The target is the bacterial antitoxin TumA.

Target sequence: MRKQTIQYTSPLDALVAVAKRLSVYEQEQKMDSEEFFDKYNRGLLADDARFIEWANDYRHYLALHQELEQRLN

Starting antibody Fv, numbered sequentially along each chain: VH: QVQLRESGPGLVKPSQTLSLTCTVSGDSVKSGRGYWNWIRQRPGRGLEWIGYITSTDLIIYNPSLRSRIAISLETAKNQLSLRLSSVSAADTAIYYCARTRLVRTSSGVQSPILFWGQGTLVTVSS VL: DIQMTQSPSSLSASVGDRVTITCRASHNINNYLNWYQQKPGKAPKLLIYAASTLQSGVPSRFSGSGSRTDFTLTISSLQPEDFAAYYCQQSQGLYWTFGQGTRLEIK

The predicted pose of the binder on its target:
């Protein structure tokens, strides 16, 4: 049996992964994530399970981006 | 109804790798409805978050443990796994697996930890 | 790193008392604050999320308030089953943290 490989995910790998997901949402909805997040938080969008995932991914994107900017400075 | 159950050895020797499995029923580990977490509680201490993995394999670890942790999903068995390497007595704890529920609120998406396993005690001792 | 500080660390109270537990964050966490109850030998149970939203099935004597850095859990009329440990937890940042806990004992 193959031994399970331990995987470590860097913040950079996580940022790349979430950015790819955001691009998919944006293309499907014809809206960028910043505009989406503003409207979502103001209650201007329909209640849709996909919007919960998009909003949460955008929150992760912002947090990951902020952490990596701090490391580069 | 989502249910989680931890399993693994109760005793691990110092410097070895602690390996735990969480078996999930009532939902798929690939469901986008929440994050899959490991949390521990050392004797006489409070709760310590270890990390989570999403259904899309986005992984976030507690920075204090990051160099020693691996969290993964085993989709075929509907299981969540934890490996913690190079253990010492300080890693003796009750280990919980847990799932958040993603909830829309007026302030954004909340991720409270709603579903908890029963916990399993792991003792690190010679 | 966002640190969560609970106060008090322990307290004794009688059935029927009003009890208040506070939680302070080292950074602004908006309302990304959850409260959990843990009875001896049991897993934690979610009480409140989003600082003030009561989880389904939790008795209405529990309430939460606060925002940004200062948060309060209140039990309006203490019941025998409420003697437990209580934890706040933030989920604002990437790295989630719990408060150190508050142990509520019967007087």
């Amino acid at each position: 049996m193959r031994k399970q490989t331990i995987q470590y995910t860097s913040p950079l790998d996580a940022l790349v992964a979430v950015a790819k997901r955001l691009s998919v949402y944006e293309q499907e909805q014809k809206m960028d994530s910043e505009e989406f997040f503003d409207k979502y938080n103001r209650g201007l969008l329909a209640d849709d399970a996909r919007f919960i995932e998009w909003a949460n991914d955008y929150r992760h994107y912002l947090a990951l981006h902020q952490e990596l900017e701090q490391r580069l400075n | 109804q989502v249910q989680l159950r931890e399993s693994g050895p109760g005793l691990v020797k110092p410097s070895q790798t602690l390996s735990l499995t969480c078996t999930v029923s009532g939902d798929s580990v690939k469901s986008g409805r929440g994050y899959w977490n490991w949390i521990r509680q050392r004797p006489g201490r409070g709760l310590e978050w270890i990390g989570y993995i999403t259904s899309t394999d986005l992984i976030i670890y507690n920075p204090s443990l990051r160099s020693r942790i691996a969290i993964s999903l085993e989709t075929a068995k509907n299981q969540l796994s934890l490996r913690l390497s190079s253990v010492s007595a300080a890693d003796t704890a009750i280990y919980y697996c847990a799932r958040t529920r993603l909830v829309r609120t007026s302030s954004g998406v909340q991720s409270p930890i709603l579903f908890w396993g029963q916990g399993t005690l792991v003792t690190v001792s010679s | 790193d966002i640190q969560m500080t609970q106060s008090p660390s322990s307290l004794s109270a009688s059935v029927g008392d009003r009890v208040t537990i506070t939680c302070r964050a080292s950074h602004n966490i908006n309302n990304y604050l959850n409260w959990y109850q843990q009875k001896p030998g049991k897993a934690p149970k979610l009480l409140i999320y989003a600082a003030s939203t009561l989880q389904s099935g939790v008795p209405s004597r529990f309430s939460g308030s606060g925002s940004r850095t200062d948060f309060t859990l209140t039990i309006s009329s203490l019941q025998p089953e409420d003697f437990a440990a209580y934890y706040c937890q933030q989920s604002q940042g990437l790295y989630w943290t719990f408060g150190q806990g508050t142990r509520l004992e019967i007087k």

All structures here are modeled, so every effect on binding is a prediction rather than a measurement.

The first mutant, heavy Y52->T in CDR-H2, scores far below the starting design. Y52 packs against target H60 and hydrogen bonds to it, whereas with threonine the complex cannot be modeled reliably. Threonine keeps a hydroxyl but probably lacks the reach and broad face that suit a histidine ring.

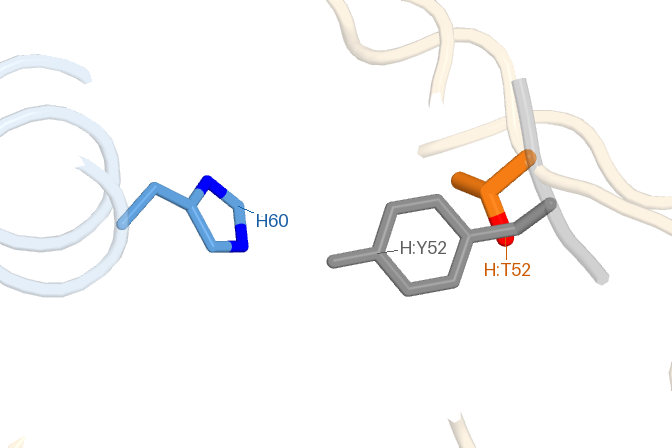
Heavy Y52->T beside target H60, with the old side chain gray, the new one orange and target residues blue. Throughout, dashed lines are the polar contacts of just the one model drawn; a bond that most other predictions lack is treated as absent in the text.

Heavy T56->S, in the same loop, leaves the prediction level. Threonine rests against target R21; serine keeps that contact and adds a hydrogen bond, while heavy R104 gains a salt bridge to target D47. The methyl group seems dispensable, but its removal brings no net benefit.

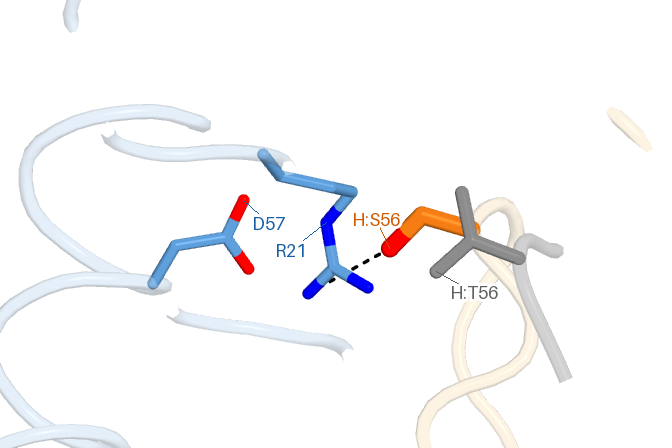
Heavy T56->S with target R21 and D57.

Heavy T56->Q also scores about even with the start. The longer amide side chain still lies against target R21 and reaches target E53 with a hydrogen bond. Heavy L58 picks up target V18, and the salt bridge from heavy R104 appears again. New polar contacts may only repay the cost of displacing water, and T56 stays.

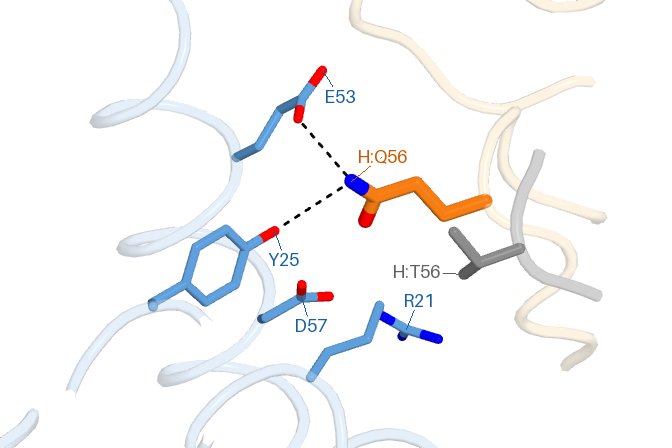
Heavy T56->Q near target R21, Y25, E53 and D57.

Heavy L58->F is strongly disfavored by the calculation. This CDR-H2 leucine fits against target A14 and H60, and the phenylalanine mutant yields no trustworthy binding arrangement. Both residues are hydrophobic, so the larger, rigid ring is the likely difficulty.

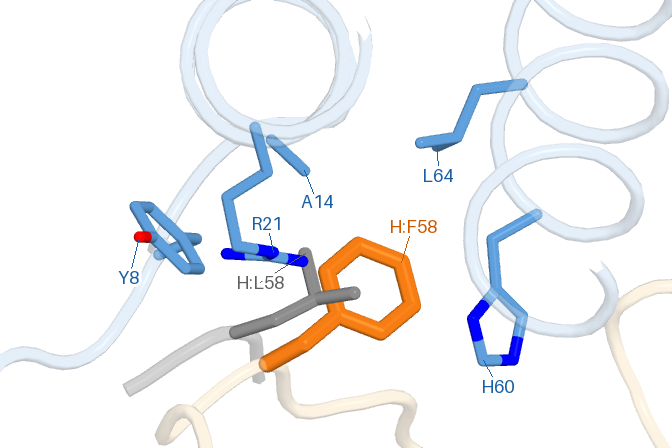
Heavy L58->F among target Y8, A14, R21, H60 and L64.

With heavy S107->Y, in CDR-H3, the prediction hardly moves. Neither residue makes a lasting contact with the target, so the added ring apparently has nothing to bury itself against.

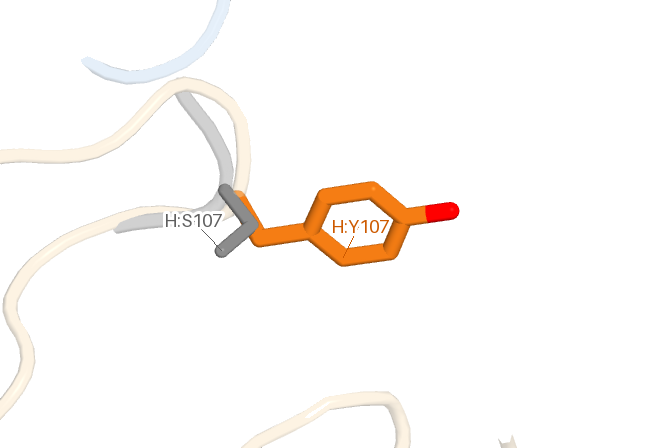
Heavy S107->Y, with no target residue near enough to show.

Heavy S111->P, farther along that loop, comes out ahead in the prediction. Serine has no stable contact, proline only grazes target R59, and heavy V109 loses its packing against target Y40. These contacts do not explain the gain, though proline restricts the backbone and may steady the loop. This mutant becomes the best design so far, and P111 is carried forward.

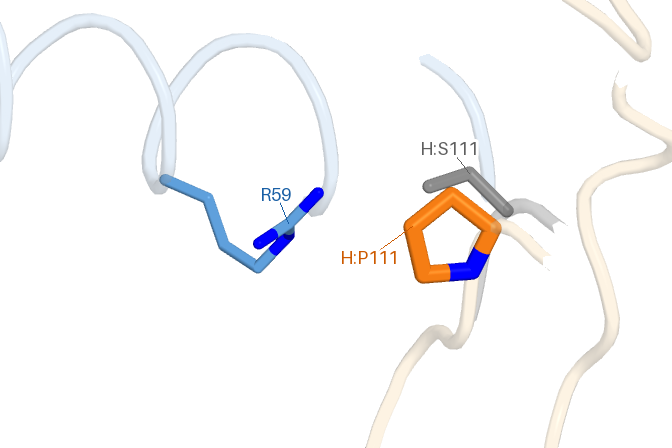
Heavy S111->P near target R59.

Heavy R104->P, also in CDR-H3, scores below the best design so far. Arginine lies against target Y40 and hydrogen bonds to its backbone. Proline gives up both interactions and contacts target I52 instead, although heavy V109 returns to target Y40. The loss of a long side chain could be responsible, as could an unsuitable backbone constraint.

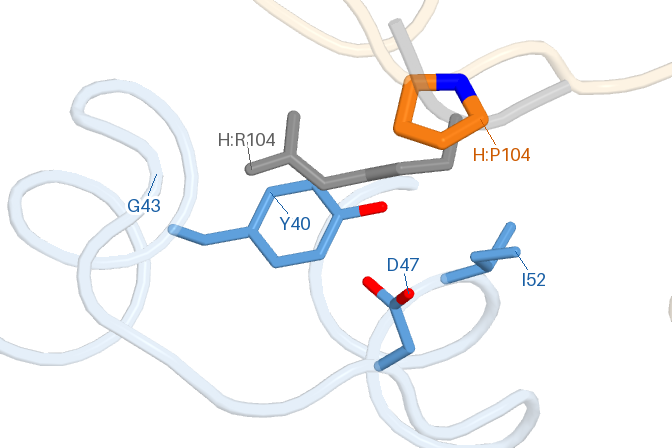
Heavy R104->P with target Y40, G43, D47 and I52.

Heavy Y35->R, in CDR-H1, falls far behind in the prediction. Tyrosine packs against target N56 and H60 and hydrogen bonds to N56. Arginine preserves the hydrogen bond but loses the packing and brings a positive charge close to target R59. Repulsion and the missing ring probably both contribute.

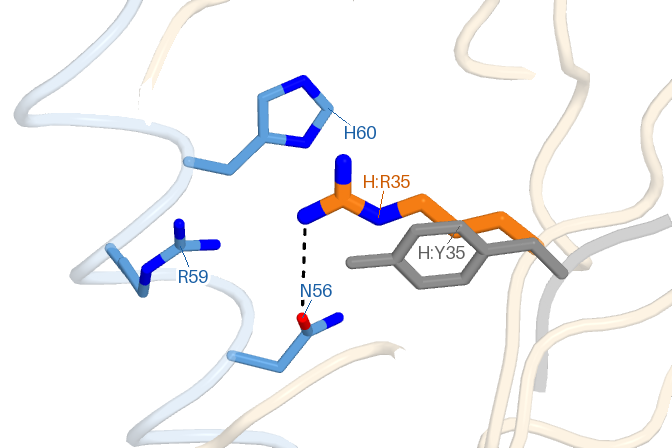
Heavy Y35->R with target N56, R59 and H60.

Heavy T56->S, now alongside P111, ties with the best design so far. Here threonine has the hydrogen bond to target R21, and serine merely packs against it. Whether gained or lost, this bond seems to matter little.

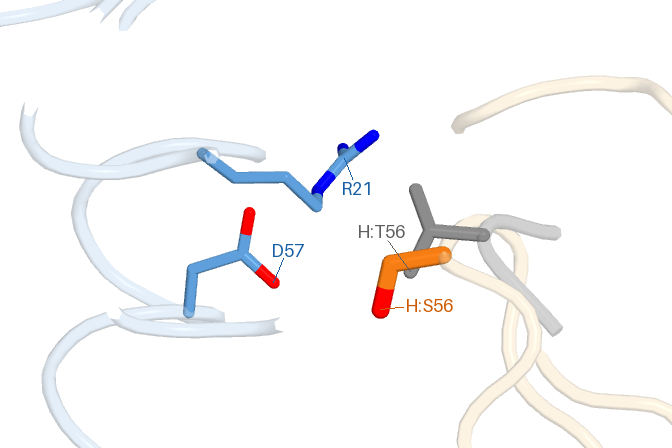
Heavy T56->S in the P111 background, with target R21 and D57.

The calculation is indifferent to light L94->M, in CDR-L3. Leucine covers target A63, L64 and E67, and methionine retains the hydrophobic A63 and L64. Elsewhere, heavy T56 hydrogen bonds to target D57 and heavy V109 regains target Y40. A flexible nonpolar chain appears to be an adequate substitute, but leucine is kept.

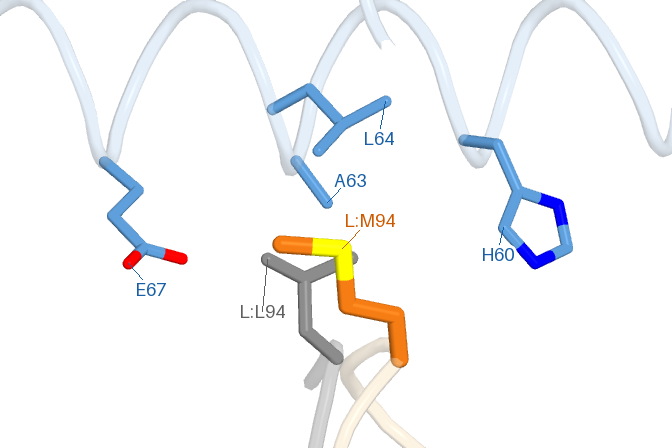
Light L94->M with target H60, A63, L64 and E67.

Light L94->I is disfavored by the calculation. Like methionine, isoleucine contacts target A63 and L64 and loses E67, so that loss alone cannot account for the result. Its branch next to the backbone may fit the loop or the target surface less comfortably.

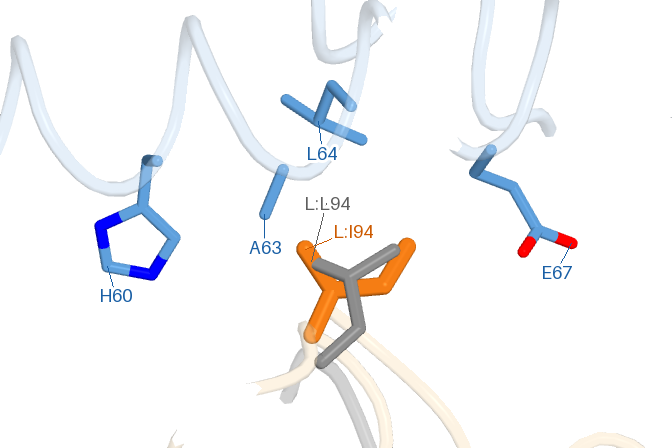
Light L94->I with target H60, A63, L64 and E67.

Heavy R104->K scores on a par with the best design so far. Lysine drops the hydrogen bond to the backbone of target Y40 but still packs against that residue, as heavy V109 now does too. Taken with the proline mutant, this suggests that a long, positively charged side chain against Y40 matters more than the hydrogen bond. R104 stays.

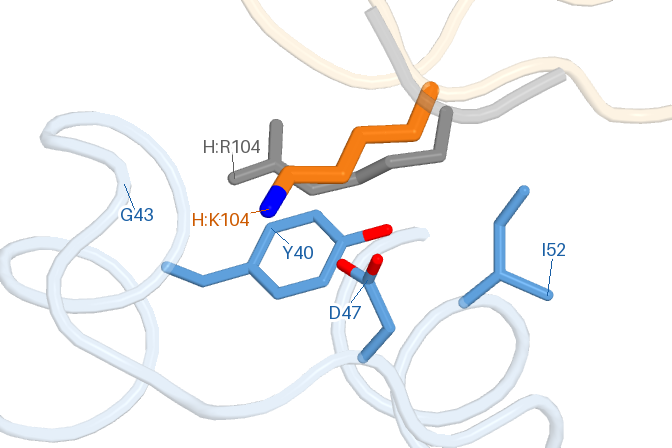
Heavy R104->K with target Y40, G43, D47 and I52.

Heavy T54->Y, in CDR-H2, scores far above the best design so far. Threonine makes no persistent contact, whereas tyrosine packs against target H60 and hydrogen bonds to target N56. The antibody also shifts on the target. Heavy R33 meets target E53, heavy Y35 hydrogen bonds to target H60, and heavy D57 forms a salt bridge with target R21. In exchange, heavy Y52 loses its hydrogen bond to target H60, heavy T56 leaves target R21, and heavy L58 leaves target A14. The gain plausibly comes from both the ring, which spans a gap threonine could not, and the rearrangement around it. Y54 is carried forward with P111.

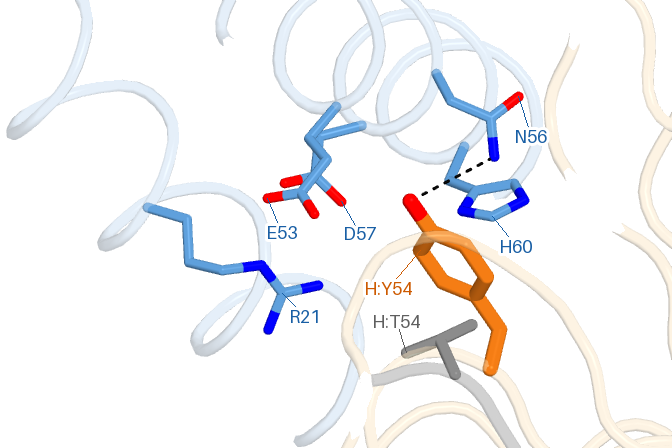
Heavy T54->Y among target R21, E53, N56, D57 and H60.

Heavy R33->D, in CDR-H1, makes no appreciable difference to the prediction. Packing against target E53 gives way to a backbone hydrogen bond with it. Heavy Y54 adds packing on target N56, and heavy R104 hydrogen bonds to the backbone of target Y40. Since reversal is tolerated beside a glutamate, the charge at this position seems unimportant.

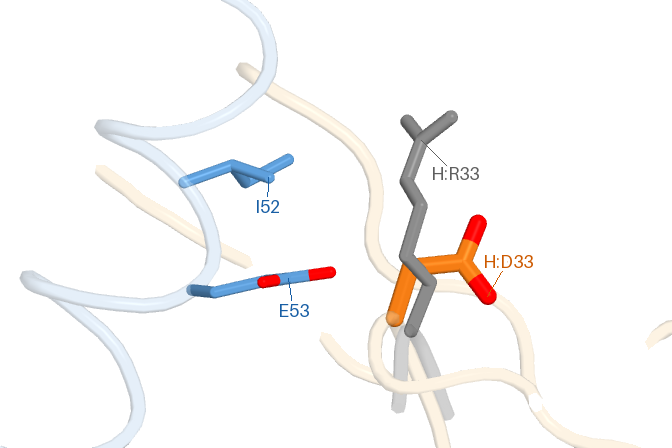
Heavy R33->D with target I52 and E53.

Light Q92->E, in CDR-L3, comes out neither ahead nor behind. Glutamine's backbone hydrogen bond to target R59 is lost, and glutamate only brushes that arginine, forming no salt bridge. Heavy Y54 gains packing on target N56 and heavy E74 pairs with target K3, without net advantage. A complementary charge nearby is evidently not enough.

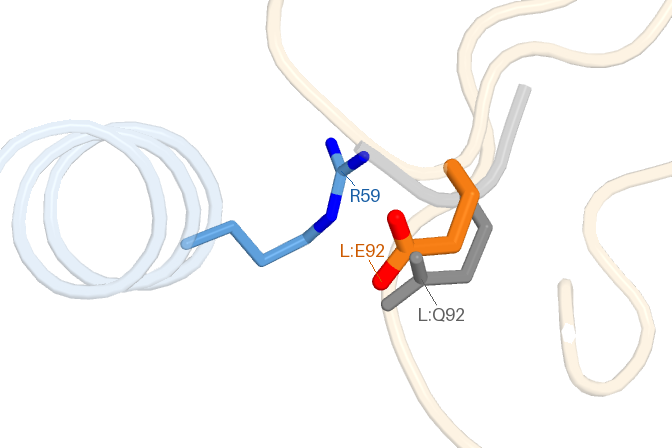
Light Q92->E beside target R59.

Heavy T56->S, in the design carrying Y54, again scores level. After the shift, threonine has no regular partner, and serine makes only glancing contact with target I6. The position now appears peripheral and remains threonine.

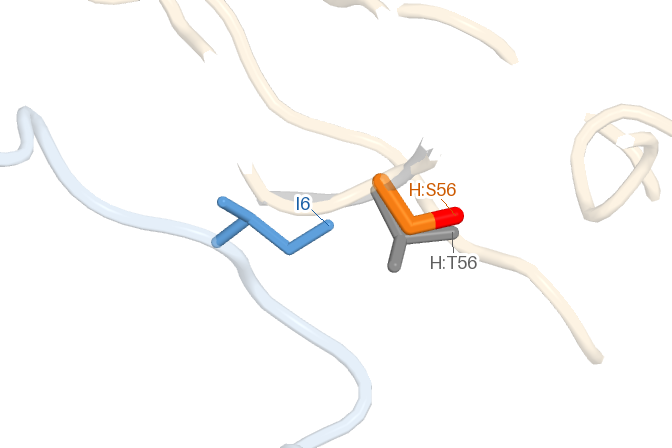
Heavy T56->S in the Y54 background, near target I6.

The calculation strongly disfavors heavy Y54->N. Asparagine loses tyrosine's contacts with target N56 and H60 and scarcely reaches target R21. Older contacts return: heavy Y35 packs on target N56, heavy Y52 hydrogen bonds to target H60, and heavy T56 rests on target R21. Heavy R33 parts from target E53, and the heavy D57 salt bridge disappears. Like threonine, asparagine seems too short to support the shifted arrangement.

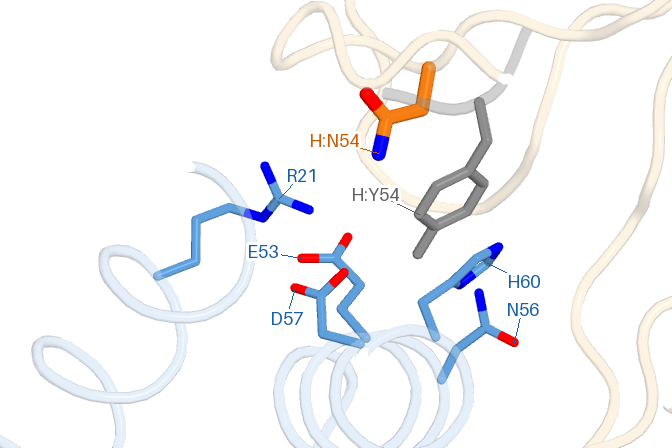
Heavy Y54->N among target R21, E53, N56, D57 and H60.

Heavy L102->F, in CDR-H3, scores far below the best design so far. Both side chains pack against target I52 and N56, and heavy R104 even gains a hydrogen bond to the backbone of target Y40. The contacts leave the drop unexplained, though the ring may crowd a space suited to leucine.

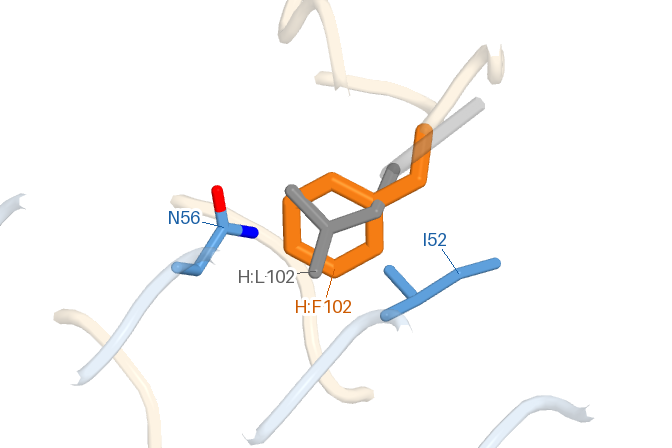
Heavy L102->F with target I52 and N56.

The best design overall carries heavy S111->P and heavy T54->Y. It comes out far ahead of the start in the prediction, and its interface is modeled with confidence.

Final sequence: VH: QVQLRESGPGLVKPSQTLSLTCTVSGDSVKSGRGYWNWIRQRPGRGLEWIGYIYSTDLIIYNPSLRSRIAISLETAKNQLSLRLSSVSAADTAIYYCARTRLVRTSSGVQPPILFWGQGTLVTVSS VL: DIQMTQSPSSLSASVGDRVTITCRASHNINNYLNWYQQKPGKAPKLLIYAASTLQSGVPSRFSGSGSRTDFTLTISSLQPEDFAAYYCQQSQGLYWTFGQGTRLEIK

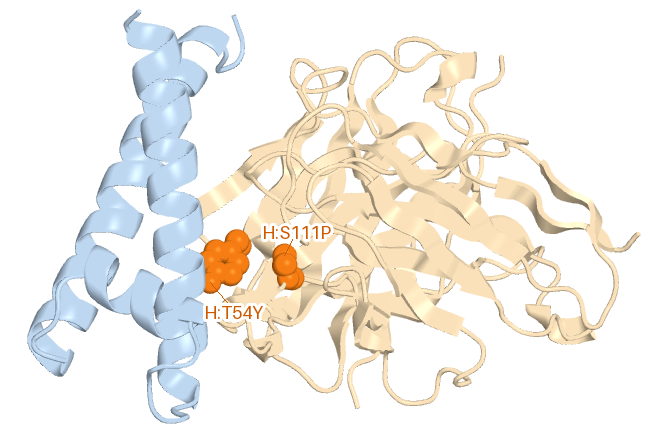
The final complex, with the target pale blue, the binder pale orange and the side chains that differ from the start as orange spheres.

For TumA, the predictions favor tyrosines at heavy 35 and 54, whose rings cover target H60 and whose hydroxyls can hydrogen bond to target N56. Tyrosine is also preferred to threonine at heavy 52, although this was tested only before the shift. Around them, the calculation favors aliphatic side chains: heavy L58 against target H60 and L64, heavy L102 against target I52 and N56, and leucine or methionine at light 94 against target A63 and L64. In CDR-H3 it also favors proline at heavy 111 and arginine or lysine at heavy 104, beside target Y40 and D47.

The modeled interface further includes heavy D57 paired with target R21, heavy V109 against target I52, A55 and N56, light Y32 and the backbones of light S91 and Q92 at target R59, and light Y95 at target E67. Of these binder residues, only Q92 was mutated. The mutations tried there and at heavy 33, 56 and 107 change little.

The predictions argue against short polar residues at heavy 52 or 54, arginine at heavy 35 near target R59, phenylalanine at heavy 58 or 102, isoleucine at light 94 and proline at heavy 104.